Side-chain changes in a minibinder for YceD

The starting design was an 81-residue minibinder, two helices joined by a short loop, modelled against the large ribosomal RNA subunit accumulation protein YceD from a Gammaproteobacteria bacterium. All structures and binding outcomes below came from computational prediction, and none was measured at the bench.

Target sequence: MRDKLRNSYQVQKEVTRNGCFEGEISLAETKRLDELLLGSEFDRKGRKIAVSFEFSRNEYGIPMIMGSLETSLELECQRCLKALELPLQLDFKLMIDASDEIISNSDMDTIYSKDGYIDIIELVEDELLLAIPLVATHDDTACNEDWKAGQAESEANARENPFAVLQQLKTTD

Starting design: SEEAARLYRIFELYYEPAIFDAAFIKLLVELYEKRKIGNSEELKNKIIKMYERAKKLFKLAYAFMKLFRAKLEEEMRREAQ

Binder helix 1 ran from target L81 across a hydrophobic surface formed by target L36, L129, L130 and I132. The binder loop lay along target D109 to Y112, and helix 2 passed target L134 and V135 on its way to target V165 and L169. Each candidate was built on the working design, the best up to that point, and compared with it. Residues belong to the binder unless labelled as the target's.

Candidate 1. The L67F variant was predicted to bind about as strongly as the working design. In helix 2, L67 had only grazed target V165 and Q168, while the phenylalanine rested against target P162. The larger side chain found a different partner without evident benefit, and leucine stayed.

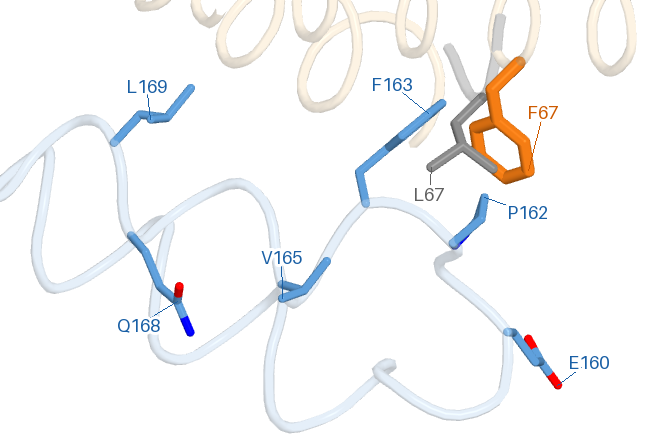
L67F near target P162, V165 and Q168, with the old side chain in gray, the new one in orange and target residues in blue. These views use one predicted model apiece and draw its polar contacts as dashes; a bond that most other predictions lack is treated as absent in the text.

Candidate 2. Modelling placed L31F far below the working design. L31, late in helix 1, had nestled against target D126, L129 and L130, and with phenylalanine the complex could not be modelled reliably. The site probably lacked room for a rigid aromatic ring. The change was dropped.

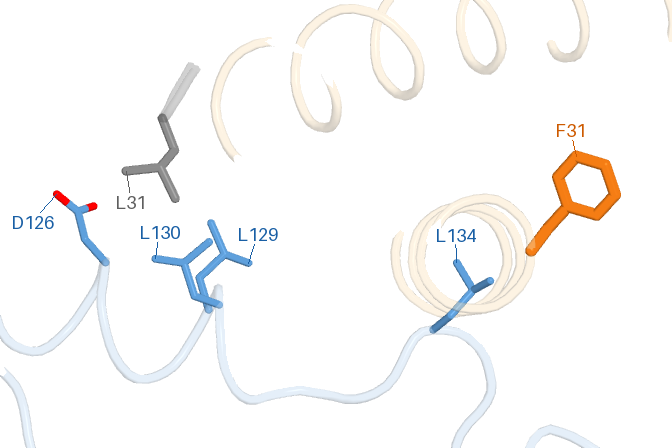
L31F laid onto the earlier design's pose, with target D126, L129, L130 and L134.

Candidate 3. With A23Y in place, the target was predicted to be engaged better. The helix 1 alanine had scarcely reached target E35 and L36. Tyrosine lay against both and hydrogen-bonded to the backbone of target R32, while L13 picked up target C80. A ring with a polar tip plausibly suited this partly greasy, partly polar edge. This became the working design.

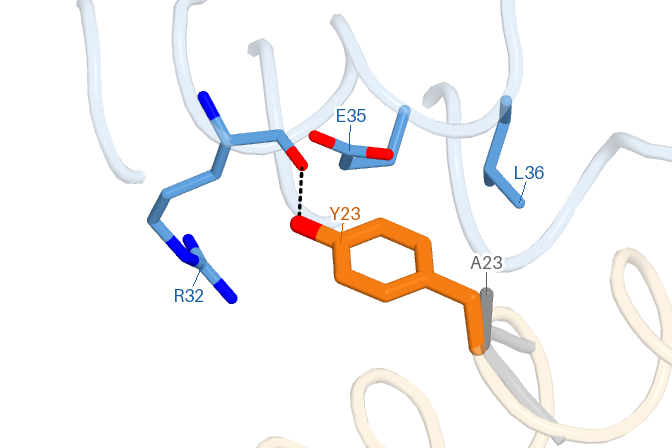
A23Y beside target R32, E35 and L36.

Candidate 4. The computed binding call for R35S was a large loss. From the loop, R35 had formed salt bridges with target D109 and E127 and leaned on target L94 and I111. The serine variant had no dependable placement on the target. Serine, short and uncharged, presumably could neither span the hydrophobic residues nor pair with the acids. Arginine stayed.

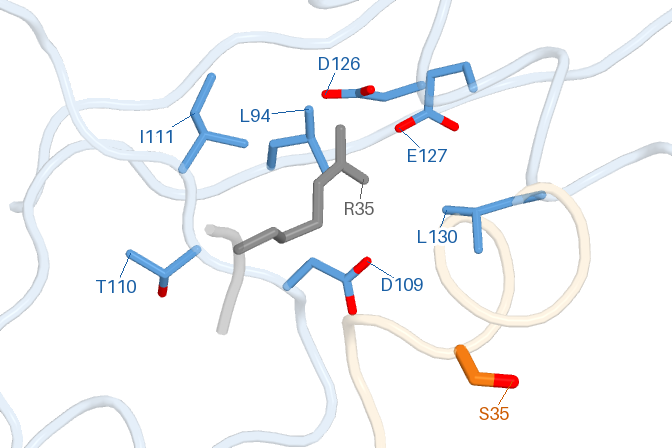
R35S laid onto the earlier design's pose, with target L94, D109, I111 and E127.

Candidate 5. Following D21I/Y23A/L27H, all in helix 1, predicted affinity decreased sharply. Position 21 only brushed target Q78, before and after. A23 kept target E35 but gave up target L36 and the hydrogen bond to target R32. H27 stayed against target L36 and L129 and added a hydrogen bond to target E35. Elsewhere, R53 bonded to target Q78, while F20, K34 and R35 lost some packing. A polar ring between two target leucines may have been costly, though its effect was not isolated. The set was dropped.

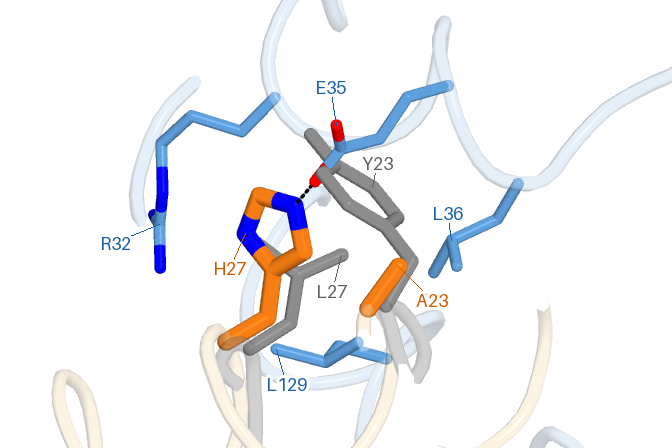
L27H and Y23A with target R32, E35, L36 and L129.

Candidate 6. Predicted binding after L13F/K36M/L43D was much weaker. L13 in helix 1 had sat among target C80, L81, D146 and W147. K36 in the loop had touched target I103 and Y112 and paired its backbone with target T110, and L43 in helix 2 had grazed target L130. The variant yielded no trustworthy complex. Crowding at 13 or a charge beside the target leucine could have been responsible, as could losing the lysine. None of the changes was kept.

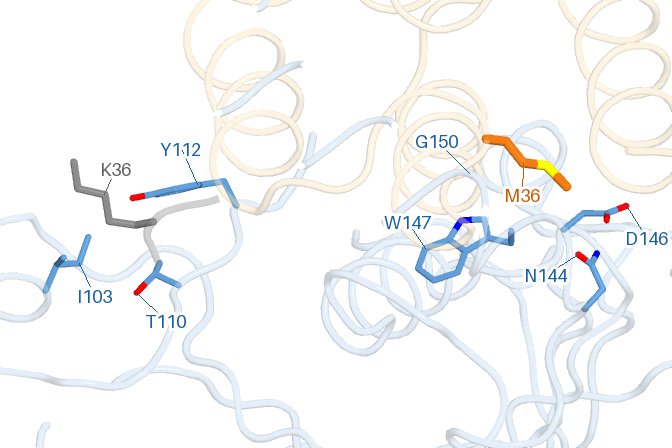
K36M laid onto the earlier design's pose, with target I103, T110 and Y112.

Candidate 7. The Y23F/L31V/G38I variant was predicted to bind about as strongly as the working design. F23 retained only target E35, and V31 held target D126 and L130 but let go of target L129. In the loop, I38 preserved the backbone hydrogen bond to target D109 and added contact with target D107 and M108. Gains and losses may have cancelled. In this company, position 31 accepted a smaller aliphatic residue, consistent with a site limited by space. The working design stood.

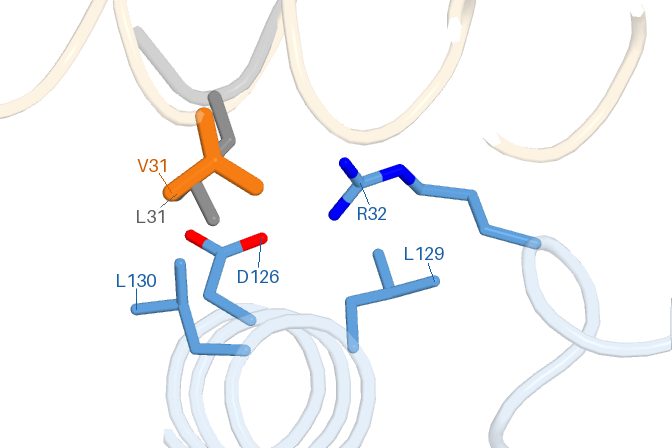
L31V with target R32, D126, L129 and L130.

Candidate 8. Modelling placed Y23A/F24H/L43F above the working design. A23 again hardly met target E35 and L36. In helix 1, H24 kept the phenylalanine's contacts with target L36 and I132 but not with target L129. F43 settled against target L130, which leucine had only skimmed, and K26 regained a salt bridge to target E35. Better coverage of target L130 was a plausible benefit, although no change was tested alone. The tyrosine was dispensable in this combination, which became the working design.

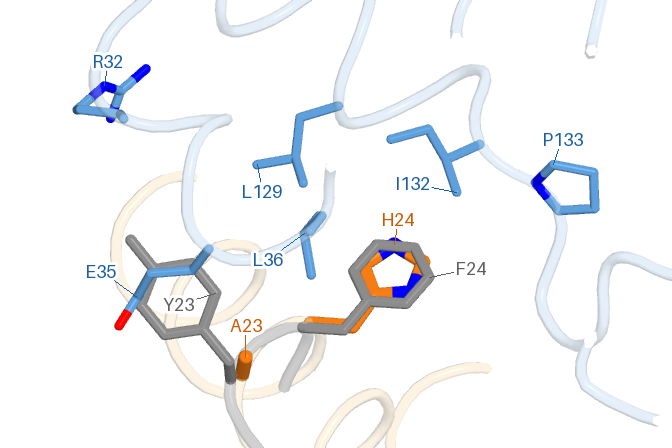
F24H and Y23A with target R32, E35, L36, L129 and I132.

Candidate 9. With E16R/D21I in place, the target was predicted to be engaged better. E16 in helix 1 had faced a like charge in target E76. Arginine formed a salt bridge there and kept the contact with target L81. Position 21 remained at the fringe of target Q78 and L134. Elsewhere, R9 paired with target D146 and H24 hydrogen-bonded to the backbone of target L129, while F20 left target Q78. Turning repulsion into attraction was the likeliest explanation, though the two changes were not separated. Both were carried forward.

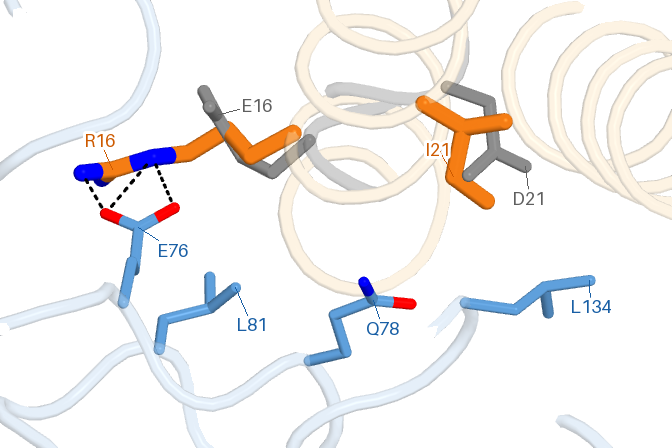
E16R and D21I with target E76, Q78, L81 and L134.

Candidate 10. The computed binding call for R16K/E73H was essentially no change. K16 maintained the salt bridge to target E76 and the contact with target L81, and position 73 in helix 2 had no lasting target contact in either form. Either positive residue seemed to serve at 16. The bridge from R9 to target D146 disappeared without apparent cost. Neither change was adopted.

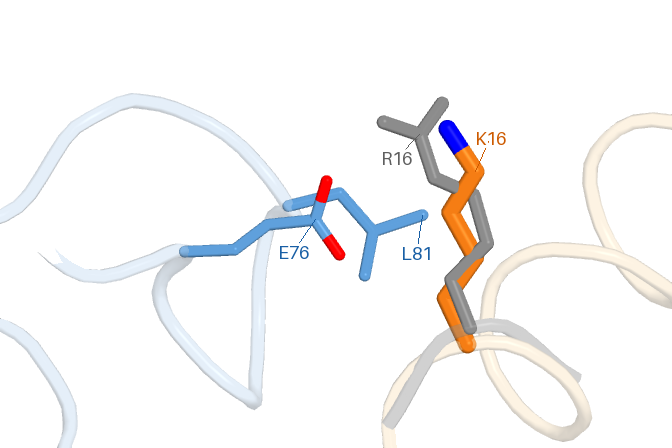
R16K beside target E76 and L81.

Candidate 11. Following F64W/A70Y, both in helix 2, predicted affinity was roughly maintained. F64 had been at the edge of target G150, whereas W64 lay against target E160 and P162. Y70 reached target L169, which alanine had hardly met. Further contacts appeared with target E160 to F163, but R9 and I10 lost target D146 and G150. Extra bulk near the target's C-terminal end seemed only to trade one set of contacts for another. The working design stood.

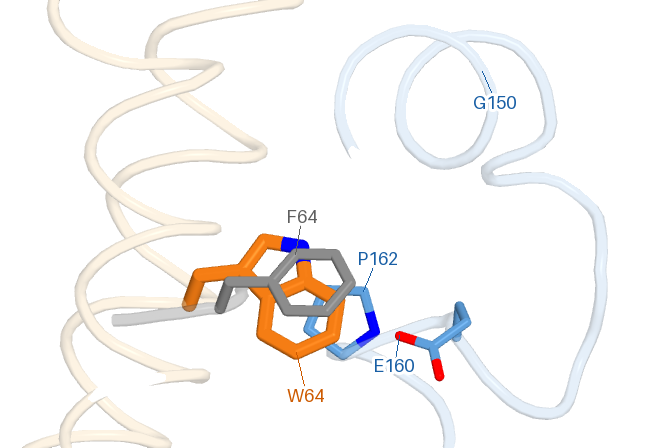
F64W with target G150, E160 and P162.

Candidate 12. Predicted binding after F64L was about the same. The faint contact with target G150 vanished and nothing replaced it. With both a larger and a smaller residue tolerated, position 64 appeared to contribute little. Phenylalanine stayed.

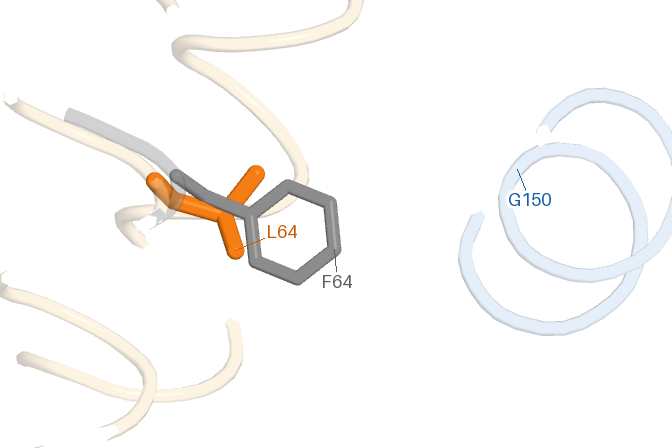
F64L near target G150.

Candidate 13. The K26F variant was predicted to bind about as strongly as the working design. The helix 1 salt bridge to target E35 was lost, as was the one from R9 to target D146, and phenylalanine found no stable partner. These ion pairs were probably worth little, as is common where water competes for the charges. Lysine was retained.

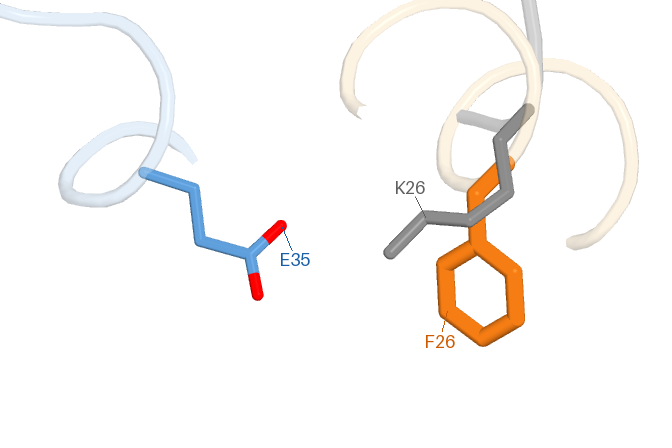
K26F near target E35.

Candidate 14. Modelling placed A4L/K46R/K49N about level with the working design. Position 4 in helix 1 remained away from the interface. In helix 2, K46 had hydrogen-bonded to the backbone of target L130, and arginine bonded to that of target I132 as well. N49 gave up a marginal contact with target L134, which I21 now met more fully, and L13 lost target C80. The added hydrogen bond brought no net advantage, and the set was not kept.

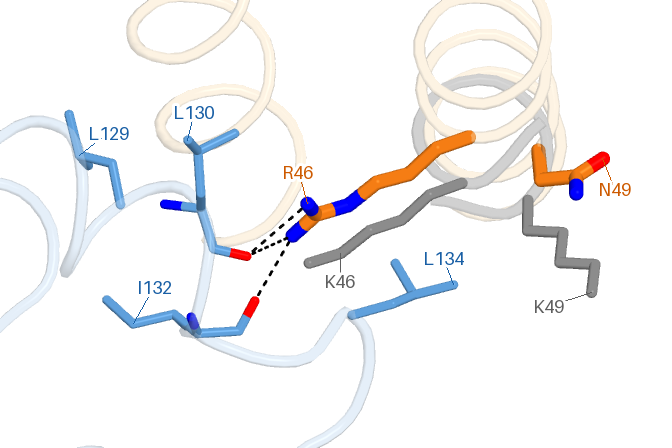
K46R and K49N with target L129, L130, I132 and L134.

Candidate 15. With K26Y/K34Y/G38E in place, the target was predicted to be engaged far worse. The binder shifted, and Y26 met target F163 instead of target E35. K34, at the end of helix 1, had bridged target E122 and D126 despite a like charge nearby in target R32, and G38 had bonded to target D109. Neither replacement held a contact, and R9, I10 and L13 also lost partners. Since K26F and G38I had been tolerated, the likely cause was removing a positive charge and adding a negative one beside an acidic surface. The set was dropped.

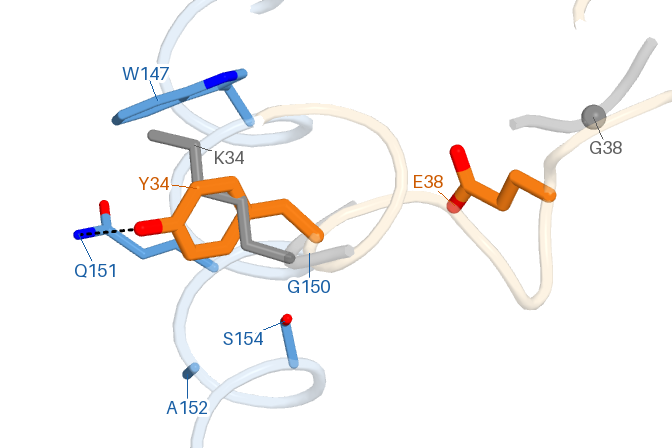
K34Y and G38E, with the old binder laid onto the new pose, near target W147, G150, Q151, A152 and S154.

Candidate 16. The computed binding call for Y14W/R35K/A63L was a loss. In helix 1, W14 stayed against target W147 but lacked the tyrosine's hydrogen bond to the backbone of target Q151. K35 kept the salt bridges to target D109 and E127 but no longer reached target L94. L63 in helix 2 lost the alanine's slight contact with target V165. Charge alone may not have replaced arginine at 35, though the missing hydrogen bond could equally explain the result. None of the changes was kept.

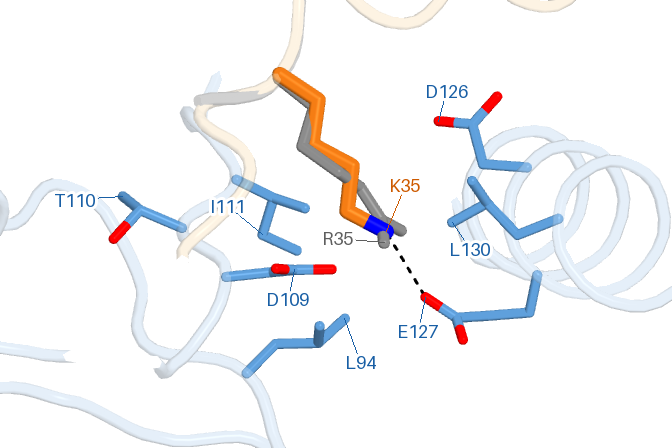
R35K with target L94, D109, I111 and E127.

Candidate 17. Following F43W/K49P, both in helix 2, predicted affinity decreased sharply. W43 lost the phenylalanine's contact with target L130, and P49 lost a marginal one with target L134. Asparagine had been tolerated at 49, so that contact was unlikely to matter. Proline, which lacks a backbone NH, may have distorted the helix, or tryptophan may have fitted poorly. The pair was dropped.

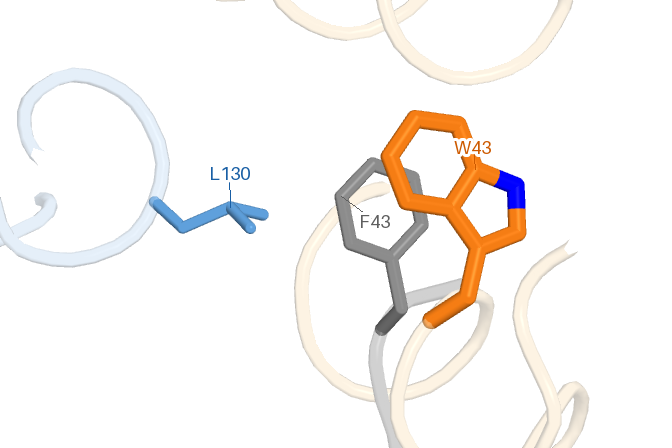
F43W beside target L130.

The best design overall was candidate 9, which differed from the start by E16R/D21I/F24H/L43F. It was predicted to bind far better than the starting design, with a confidently modelled interface.

Final design: SEEAARLYRIFELYYRPAIFIAAHIKLLVELYEKRKIGNSEEFKNKIIKMYERAKKLFKLAYAFMKLFRAKLEEEMRREAQ

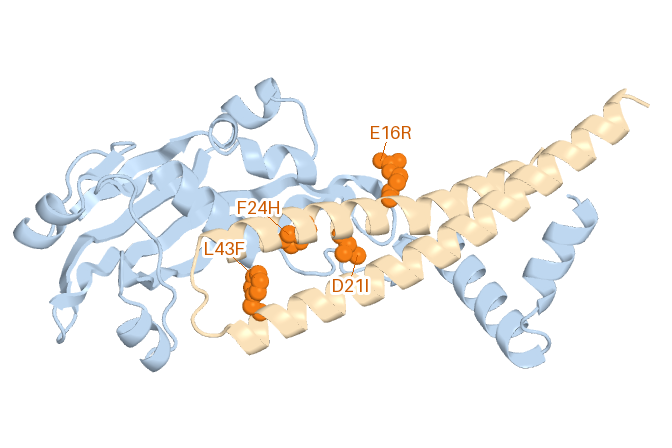
The whole final complex, with the target in pale blue, the binder in pale orange and side chains that differ from the start as orange spheres.

For this target, the predictions favored a close-fitting hydrophobic face bordered by positive charge. Over target L36, L129, L130 and I132, that meant a modest aliphatic residue at 31 and, on evidence from combined changes, leucine at 27, histidine at 24 and phenylalanine at 43. The clearest charged anchor was R35, reaching target D109 and E127, supported by K34 facing target E122 and D126 and by arginine or lysine at 16 facing target E76. L13 and Y14 held helix 1 against target W147, and the backbone at 36 and 38 tied the loop to target T110 and D109. Tyrosine helped at 23 but was not required.

The predictions disfavored phenylalanine at 31 and serine at 35, each tested alone. Less certainly, they argued against histidine at 27, loss of the charge at 34, acids at 38 or 43, larger rings at 13, 14 or 43, and proline within helix 2. Changes at 64, 67, 70 and 73, or removal of the salt bridge at 26, made little predicted difference.